The target is a MazF-family toxin, part of a toxin-antitoxin system from Secundilactobacillus malefermentans.

Target sequence: MNEIVTVFIEYTEINGGKKRPALVYQRNEESLILLRITSHFENKSAKIKKQYYHIDKWEQANLAKESWIDVGSTETFPAHGLNLKVIGQLSLLDKVGLSKFIENFYHQ

Starting nanobody, numbered sequentially along the chain: QVQLQESGGGLVQPGGSLRLSCAASGDTYRIMATGWYRQSPGKQRELVATIDRNGNTGHVYSVKGRFTISRENAKNAWYLQMNSLKPEDTGVYYCHADSFMSGESWGQGTQVTVSS

Structure prediction before any mutation:
């Protein structure tokens, strides 16, 4: 069973590293799909920009600044046993927009 | 939805090498993140390595430097090259894929045994 979740969290990467914001996009039985978030859009290549979804209602989601979701940079986390700090959630507008963006990106 | 099939397991001596392969079929365009897990008897499955569509990888510390994950998007396949194998690496290895709006998929597992 899987569930689209679309909440923003703060986490430390499995192999150690800095705390990072990410979107938990989907919860599966044993795994979570996380998508990376960035506020640094304009300096990316045109190819990379094609995988960035612009968050329309980012203030409503409790993000500090204009942000994009990188639908091509994914990470898998265990669905159980993690302490994830929830910091916000996508608006309904962006939940629908992101799902359409992912579908179009992955079908191409 | 997405079906996965592992191959390449077997019995090897300590210090030996194996290469595991995973082939995906079905709705493979939905595959986002992929990886390998392993399970020793009586333990929970543990993540070994991951690779995303862009080639970004992660490995747990116990295998870092010895195992290398790779992925061929055009073939819907990914691989785990295991070098310098230790008895502690013994277990059933599962390929795994996370797919948008389809959930996760697991292979049936392939046994890796490292023994003198």
């Amino acid at each position: 069973m899987n569930e689209i979740v679309t909440v923003f969290i703060e986490y430390t990467e499995i192999n150690g590293g800095k705390k990072r914001p990410a979107l938990v996009y989907q919860r599966n039985e044993e795994s979570l799909i996380l998508l990376r978030i960035t506020s640094h859009f304009e300096n990316k290549s045109a190819k990379i920009k094609k995988q960035y979804y612009h968050i329309d209602k980012w203030e409503q989601a409790n993000l500090a600044k204009e942000s994009w979701i990188d639908v091509g940079s994914t990470e898998t986390f265990p669905a159980h046993g993690l302490n994830l700090k929830v910091i916000g959630q996508l608006s309904l507008l962006d939940k629908v927009g992101l799902s359409k963006f992912i579908e179009n990106f992955y079908h191409q | 939805q997405v079906q996965l099939q592992e191959s390449g397991g077997g019995l090897v001596q300590p210090g030996g090498s194996l290469r595991l392969s995973c082939a995906a079929s079905g709705d493979t365009y939905r595959i986002m993140a992929t990886g390998w897990y392993r399970q020793s008897p009586g333990k929970q499955r543990e993540l070994v390595a991951t690779i995303d569509r862009n080639g970004n990888t992660g490995h747990v510390y116990s295998v870092k430097g010895r195992f290398t994950i790779s992925r061929e998007n055009a073939k819907n396949a990914w691989y785990l090259q295991m070098n310098s194998l230790k008895p502690e690496d013994t277990g059933v290895y599962y390929c795994h894929a996370d797919s948008f709006m389809s959930g996760e998929s697991w292979g049936q597992g392939t046994q890796v045994t490292v023994s003198s």

All structures and effects on binding here are computed predictions, and none has been tested experimentally.

## Variant 1: G58Y/D98F/M101G

Carrying G58Y/D98F/M101G, the binder is predicted to bind more strongly than the starting design. In CDR2, Tyr58 reaches the target's Phe77 and Pro78, where glycine made no steady contact. In CDR3, Asp98 hydrogen-bonded to the target's Asn28, Ser31 and Thr76; Phe98 instead lies against Tyr25 and Gln26 while staying on Ile33. Gly101 gives up a backbone hydrogen bond to the target's Gln26.

Burying aromatic surface may outweigh the lost polar bonds, though the edits' contributions cannot be separated here. All three are carried forward.

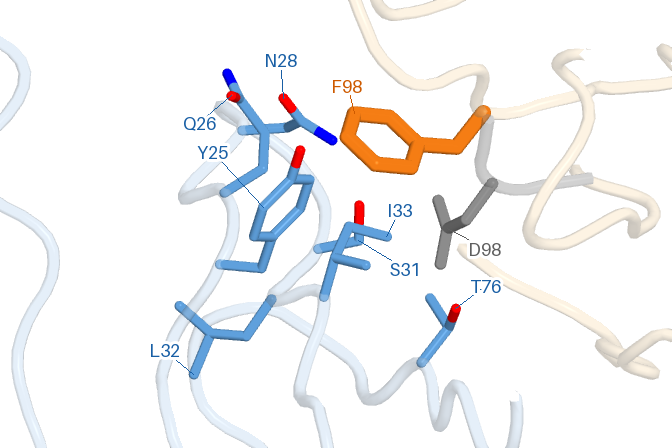
D98F beside the target's Tyr25, Gln26 and Ile33, with the old side chain gray, the new one orange and target residues blue. In every panel, a dashed line is a polar contact in that particular model; some don't hold up in repeat predictions, and the text doesn't count them.

## Variant 2: Y58F

Swapping in Y58F is expected to leave a far weaker binder than the best design so far. The ring still meets the target's Phe77 but trades Pro78 for Glu13, and the binder's Tyr37 loses contact with the target's Glu30. Only a hydroxyl is removed, and it had no evident hydrogen bond, so the contacts hardly explain so large a drop. Tyr58 stays.

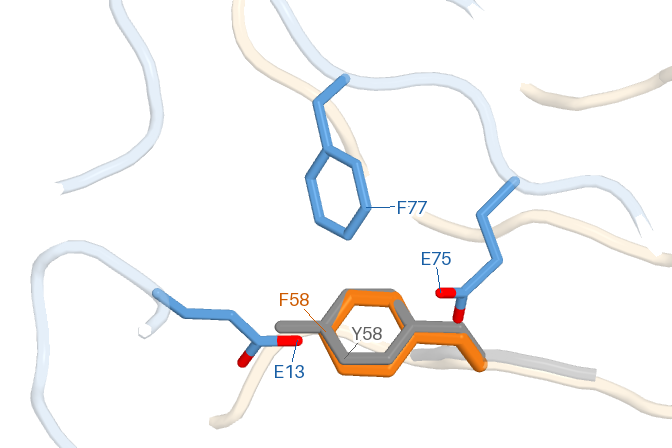
Y58F with the target's Glu13, Glu75 and Phe77, the old binder laid onto the new pose.

## Variant 3: D52N

D52N leaves the binder stronger in the prediction and is carried forward. Both aspartate and asparagine at this CDR2 position hydrogen-bond to the backbone of the target's Thr74, and the binder's Tyr37 now also rests against the target's Ser31. A neutral amide may suit the site because it keeps the bond without the cost of partly burying a charge.

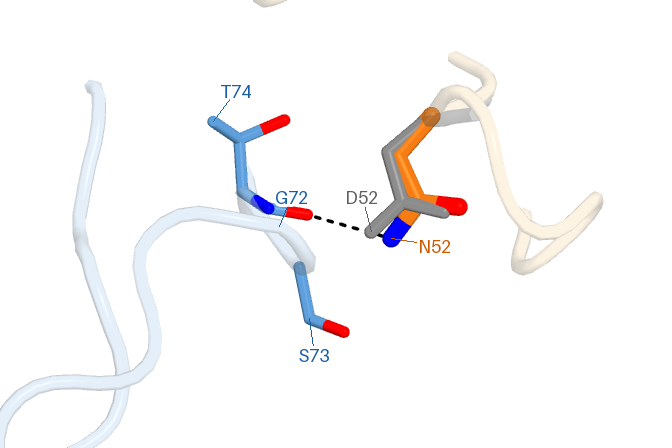
D52N beside the target's Gly72, Ser73 and Thr74.

## Variant 4: I31N

Adding I31N should make predicted binding far weaker. In CDR1, Ile31 only grazes the target's Tyr106, whereas Asn31 hydrogen-bonds to it. However, the pose shifts: despite some new contacts elsewhere, the binder's Tyr29 leaves the target's His107, and its Met32 loses Tyr25 and a backbone bond to Thr74. Isoleucine may help hold CDR1 in shape, so it stays.

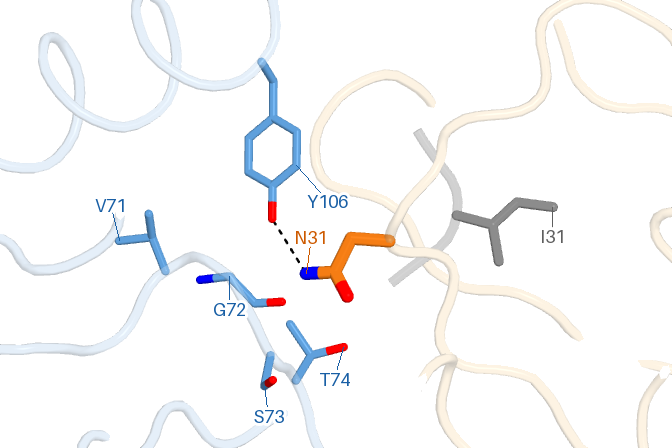
I31N with the target's Thr74 and Tyr106, the old binder laid onto the new pose.

## Variant 5: I31V

If I31V is introduced, modeled binding stays about the same. Valine, like isoleucine, only brushes the target's Tyr106. Set beside the asparagine result, this suggests that a branched, nonpolar side chain matters more here than direct contact. The edit is not kept.

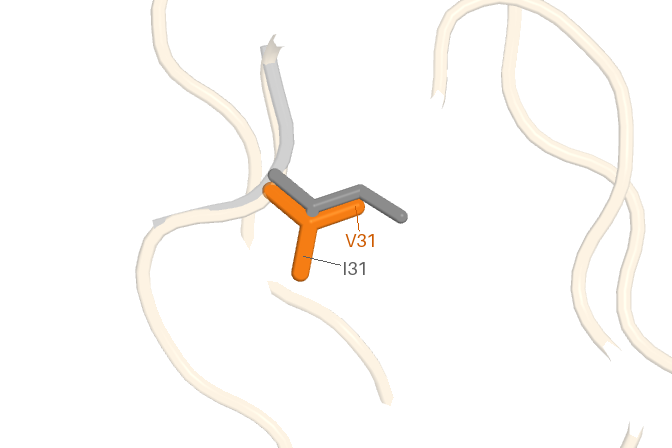
I31V, with no target residue close enough to be drawn.

## Variant 6: R30N/A33F/F98W

With R30N/A33F/F98W in place, the binder is predicted to bind far worse. No reliable pose emerges, so the new contacts are unknown. Previously, Arg30 just reached the target's Glu103, Ala33 lay close to Ile33, Thr74 and Thr76, and Phe98 also sat against Ile33. Enlarging two side chains over the same patch could crowd it, but no single edit can be blamed. None is kept.

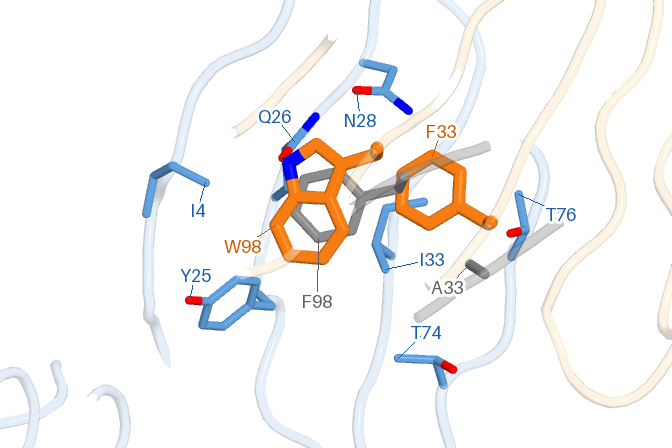
F98W and A33F with the target's Tyr25, Ile33, Thr74 and Thr76.

## Variant 7: N52H/Y58R/G101D

Carrying N52H/Y58R/G101D, the binder is predicted to be far weaker than the best design so far. Its placement is again too uncertain to interpret. The edits replace the amide bonded to the target's Thr74 and the ring on Phe77 and Pro78, and add a charge where Gly101 had no steady contact. Disturbing both CDR2 anchors is a plausible cause, and the variant is dropped.

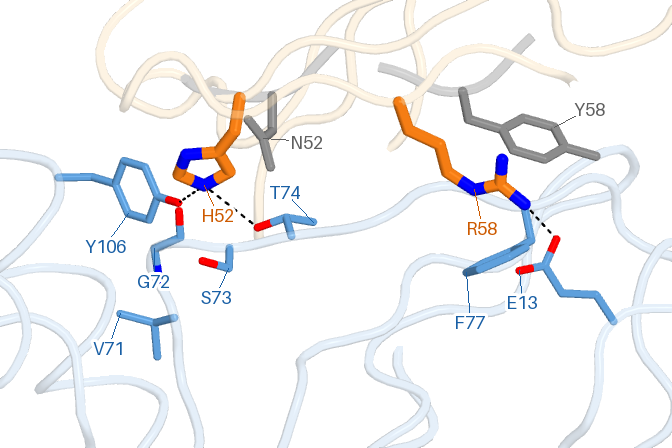
N52H and Y58R with the target's Glu13, Thr74 and Phe77.

## Variant 8: F98Y

Swapping in F98Y is expected to leave an equally good binder. Tyrosine covers the same target residues as phenylalanine: Tyr25, Gln26 and Ile33. The shared ring appears to do the work, with the hydroxyl tolerated but adding nothing. Phe98 stays.

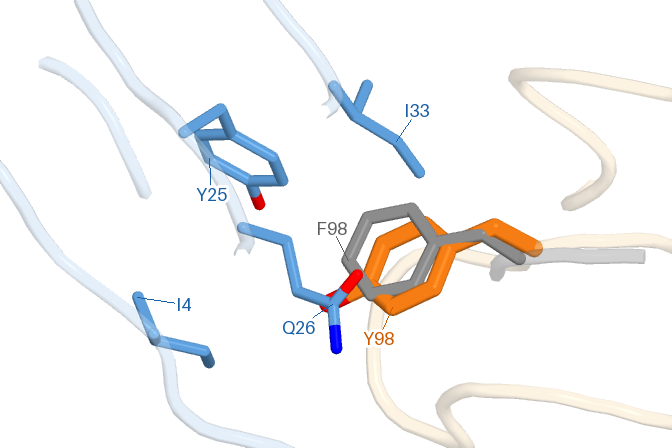
F98Y beside the target's Ile4, Tyr25, Gln26 and Ile33.

## Variant 9: Y29L/R30N/Y58F

Y29L/R30N/Y58F leaves a far weaker binder in the prediction. Leu29 loses the tyrosine's contact with the target's His107, while Asn30 moves from the edge of Glu103 to bond with the backbone of Tyr106. The binder's Met32 also loses its hold on the target's Tyr25, Thr74 and Ile102.

Phe58 keeps both Phe77 and Pro78 of the target this time. Because Y58F alone already caused a large predicted drop, the CDR1 edits cannot be judged separately. None is kept.

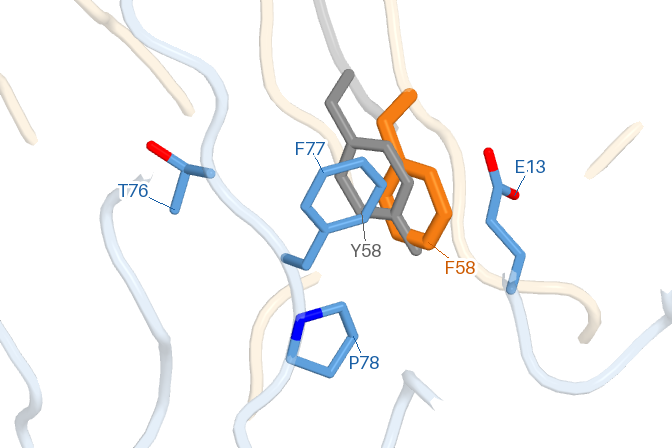
Y58F with the target's Glu13, Phe77 and Pro78.

## Variant 10: R53K

Adding R53K should make no real difference to predicted binding. Lysine lies against the target's Tyr106 as arginine does, so either long, positively charged side chain seems adequate at this CDR2 position. Arg53 stays.

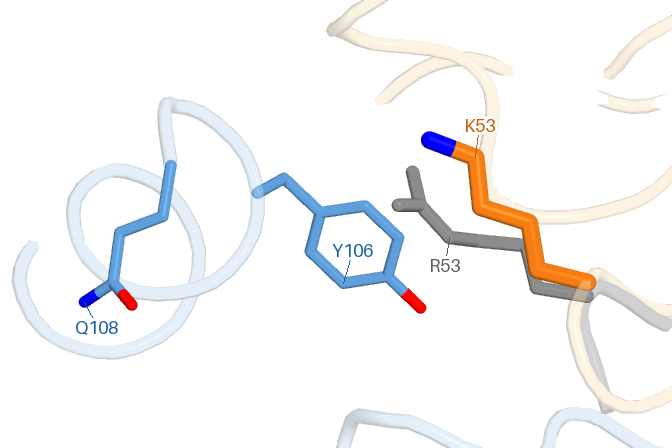
R53K beside the target's Tyr106 and Gln108.

## Variant 11: N54E

If N54E is introduced, computed binding stays about the same. In CDR2, Asn54 hydrogen-bonds to the target's Ser73 and the backbone of Gly72; Glu54 keeps Ser73 and exchanges Gly72 for Gln51. This polar patch seems indifferent to the exchange, and the edit is not kept.

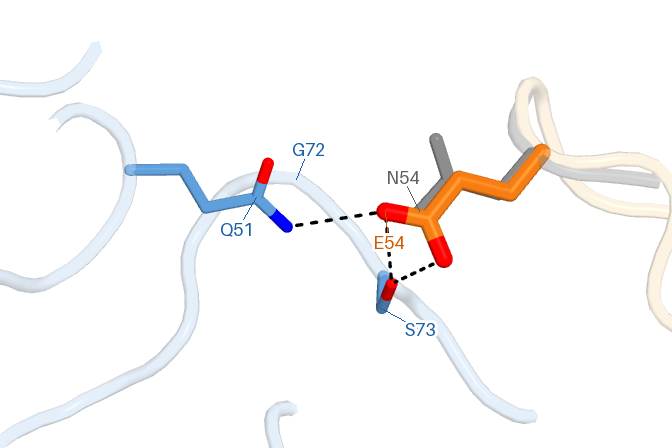
N54E with the target's Gln51, Gly72 and Ser73.

## Variant 12: S102N

With S102N in place, the binder is expected to bind much as before. Neither side chain at this CDR3 position makes steady contact with the target, so swapping one small polar group for another has little to act on. Ser102 stays.

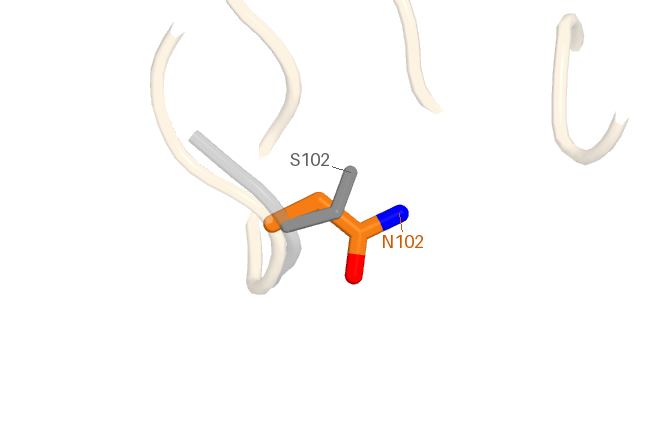
S102N, with no target residue near enough to be shown.

## Variant 13: E104F

Carrying E104F, the binder is predicted to be no different from the best design so far. In CDR3, Phe104 gives up glutamate's hydrogen bond to the target's Asn28 but spreads across Gln26, Asn28 and Ile33. Meanwhile, the binder's Tyr37 and Leu47 lose packing against the target's Ser31 and Thr76, respectively. Gains and losses may cancel, and the edit is not kept.

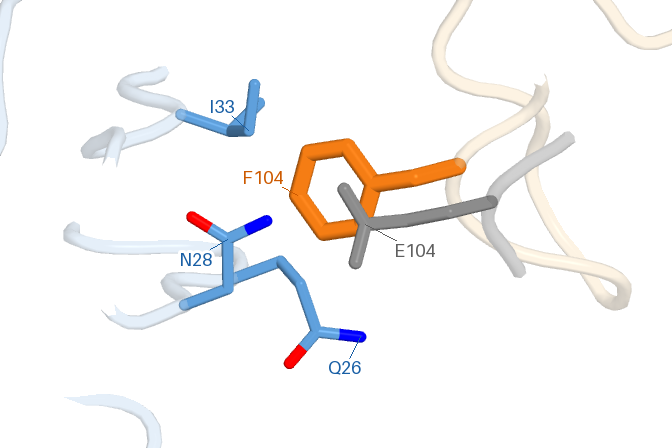
E104F beside the target's Gln26, Asn28 and Ile33.

## Variant 14: N54R/F100V/E104S

Swapping in N54R/F100V/E104S is expected to leave a stronger binder, and all three edits are carried forward. In CDR3, Phe100 touched Ile102 and Glu103 on a target helix; the smaller Val100 keeps these and also meets Tyr106. Arg54 and Ser104 give up their predecessors' hydrogen bonds, the former only skimming the target's Ile48, Gln51 and Ser73, and the latter Asn28.

A compact side chain may sit more snugly on the helix, but no variant isolates F100V. The lost hydrogen bonds appear dispensable.

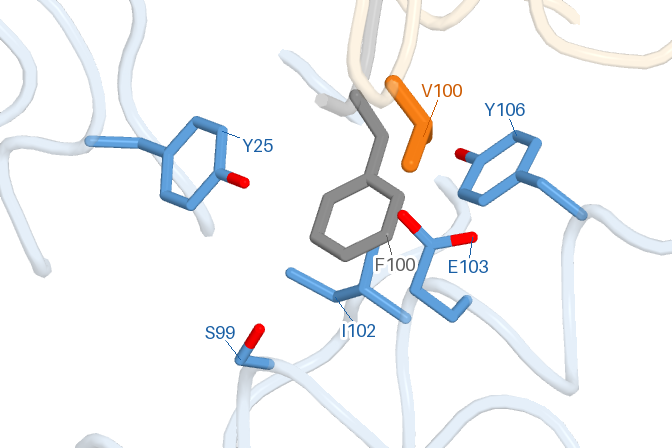
F100V with the target's Ile102, Glu103 and Tyr106.

## Variant 15: N52L

N52L leaves the binder weaker in the prediction. Leucine touches the target's Thr74, but its side chain cannot hydrogen-bond to that backbone, and the binder's neighboring Arg53 loses the target's Tyr106. Since aspartate also ranked below asparagine, the site seems to favor a group that is both polar and neutral. Asn52 stays.

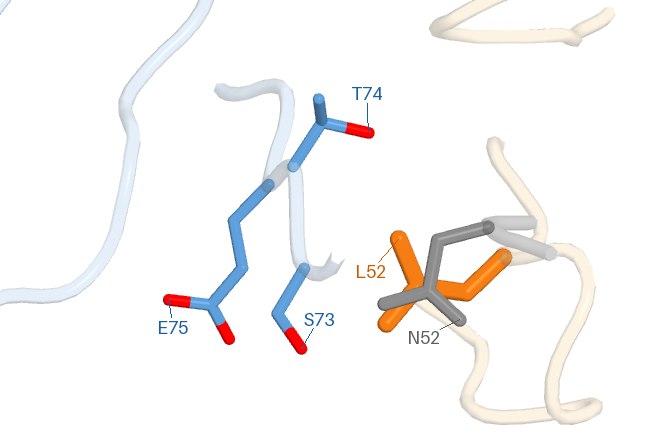
N52L beside the target's Ser73, Thr74 and Glu75.

## Variant 16: F98D

Adding F98D, which restores the starting residue, should make predicted binding weaker. Aspartate hydrogen-bonds to the target's Asn2 and Gln26 and still touches Ile33, but loses Ile4 and Tyr25. This single edit supports the idea that covering the largely nonpolar patch is worth more than bonding to its rim. Phe98 stays.

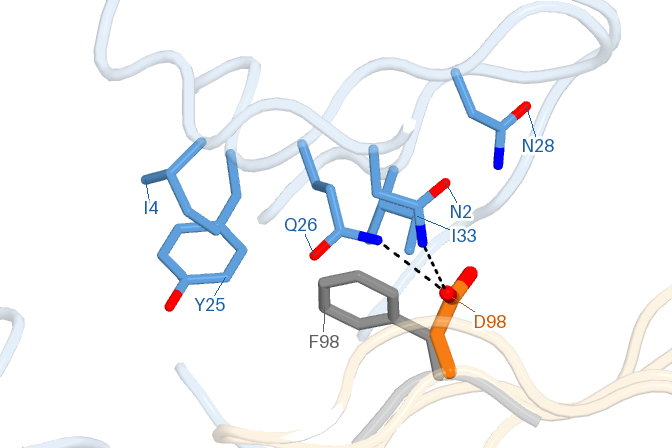
F98D with the target's Asn2, Ile4, Tyr25, Gln26 and Ile33.

## Variant 17: Y29F/R53Y/Y58D

If Y29F/R53Y/Y58D is introduced, modeled binding weakens. Tyr29 rested on the target's His107 and Gln108, whereas Phe29 only grazes Tyr106 and Gln108. Tyr53 loses arginine's contact with the target's Tyr106, and Asp58 leaves Phe77 and Pro78 uncovered. Every edit reduces contact, so any could contribute, and none is kept.

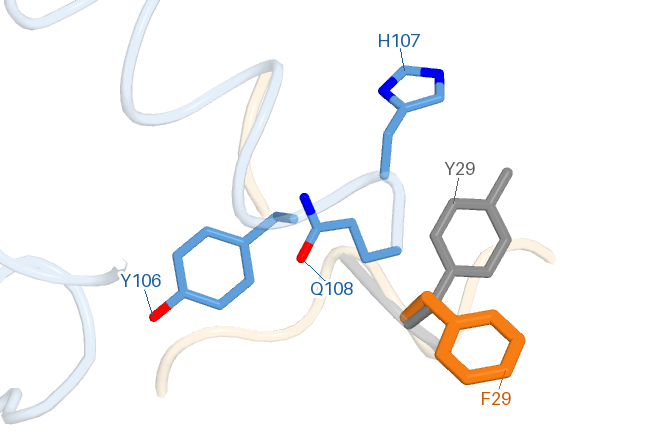
Y29F with the target's Tyr106, His107 and Gln108.

## Variant 18: Y29F/N52Y/V100K

With Y29F/N52Y/V100K in place, the binder is predicted to bind far worse, and no dependable pose is found. The edits alter the residues that met the target's His107 and Gln108, its Thr74 backbone and its helix around Ile102. A bulky ring at 52 or a charge at 100 could fit poorly, but the cause is unresolved. The variant is dropped.

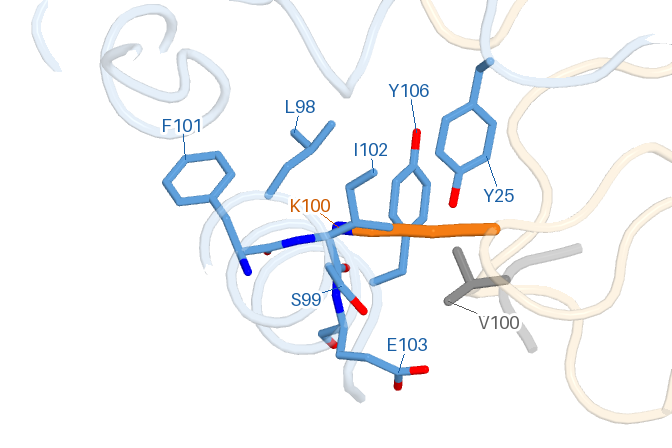
V100K with the target's Ile102, Glu103 and Tyr106, the variant laid onto the earlier design's pose.

## What this target wants

The best design overall is variant 14, carrying D52N/N54R/G58Y/D98F/F100V/M101G/E104S. It is predicted to bind far better than the start, with a confidently modeled interface.

Final sequence: QVQLQESGGGLVQPGGSLRLSCAASGDTYRIMATGWYRQSPGKQRELVATINRRGNTYHVYSVKGRFTISRENAKNAWYLQMNSLKPEDTGVYYCHAFSVGSGSSWGQGTQVTVSS

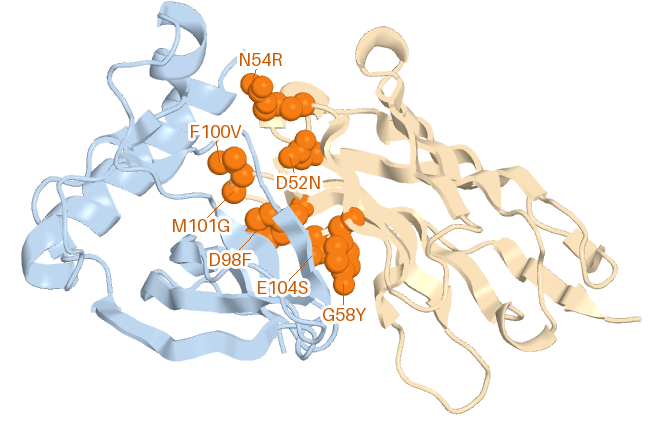
The final complex, with the target pale blue, the binder pale orange and side chains that differ from the start as orange spheres.

The predictions favor phenylalanine or tyrosine at binder position 98, over the target's Ile4, Tyr25, Gln26 and Ile33. They favor tyrosine specifically at 58, against the target's Phe77 and Pro78, and asparagine at 52, bonded to its Thr74 backbone. Valine at 100 suits the target's helix, although that evidence comes from a combined edit.

Unchanged residues complete the interface. The binder's Met32 spans the target's Tyr25, Thr74, Ile102 and Tyr106, its Tyr29 rests on His107 and Gln108, and its Arg30 forms a salt bridge with Glu103. Binder residues Tyr37 and Arg45 engage the target's Glu30, while Leu47 and Thr50 meet its Thr76. Position 31 accepts isoleucine or valine, 53 accepts arginine or lysine, and 54, 102 and 104 appear tolerant.

The predictions argue against asparagine at 31, leucine at 52, phenylalanine at 58 and aspartate at 98, and against changing several anchoring residues at once. Above all, they disfavor gaining a hydrogen bond at the expense of existing packing.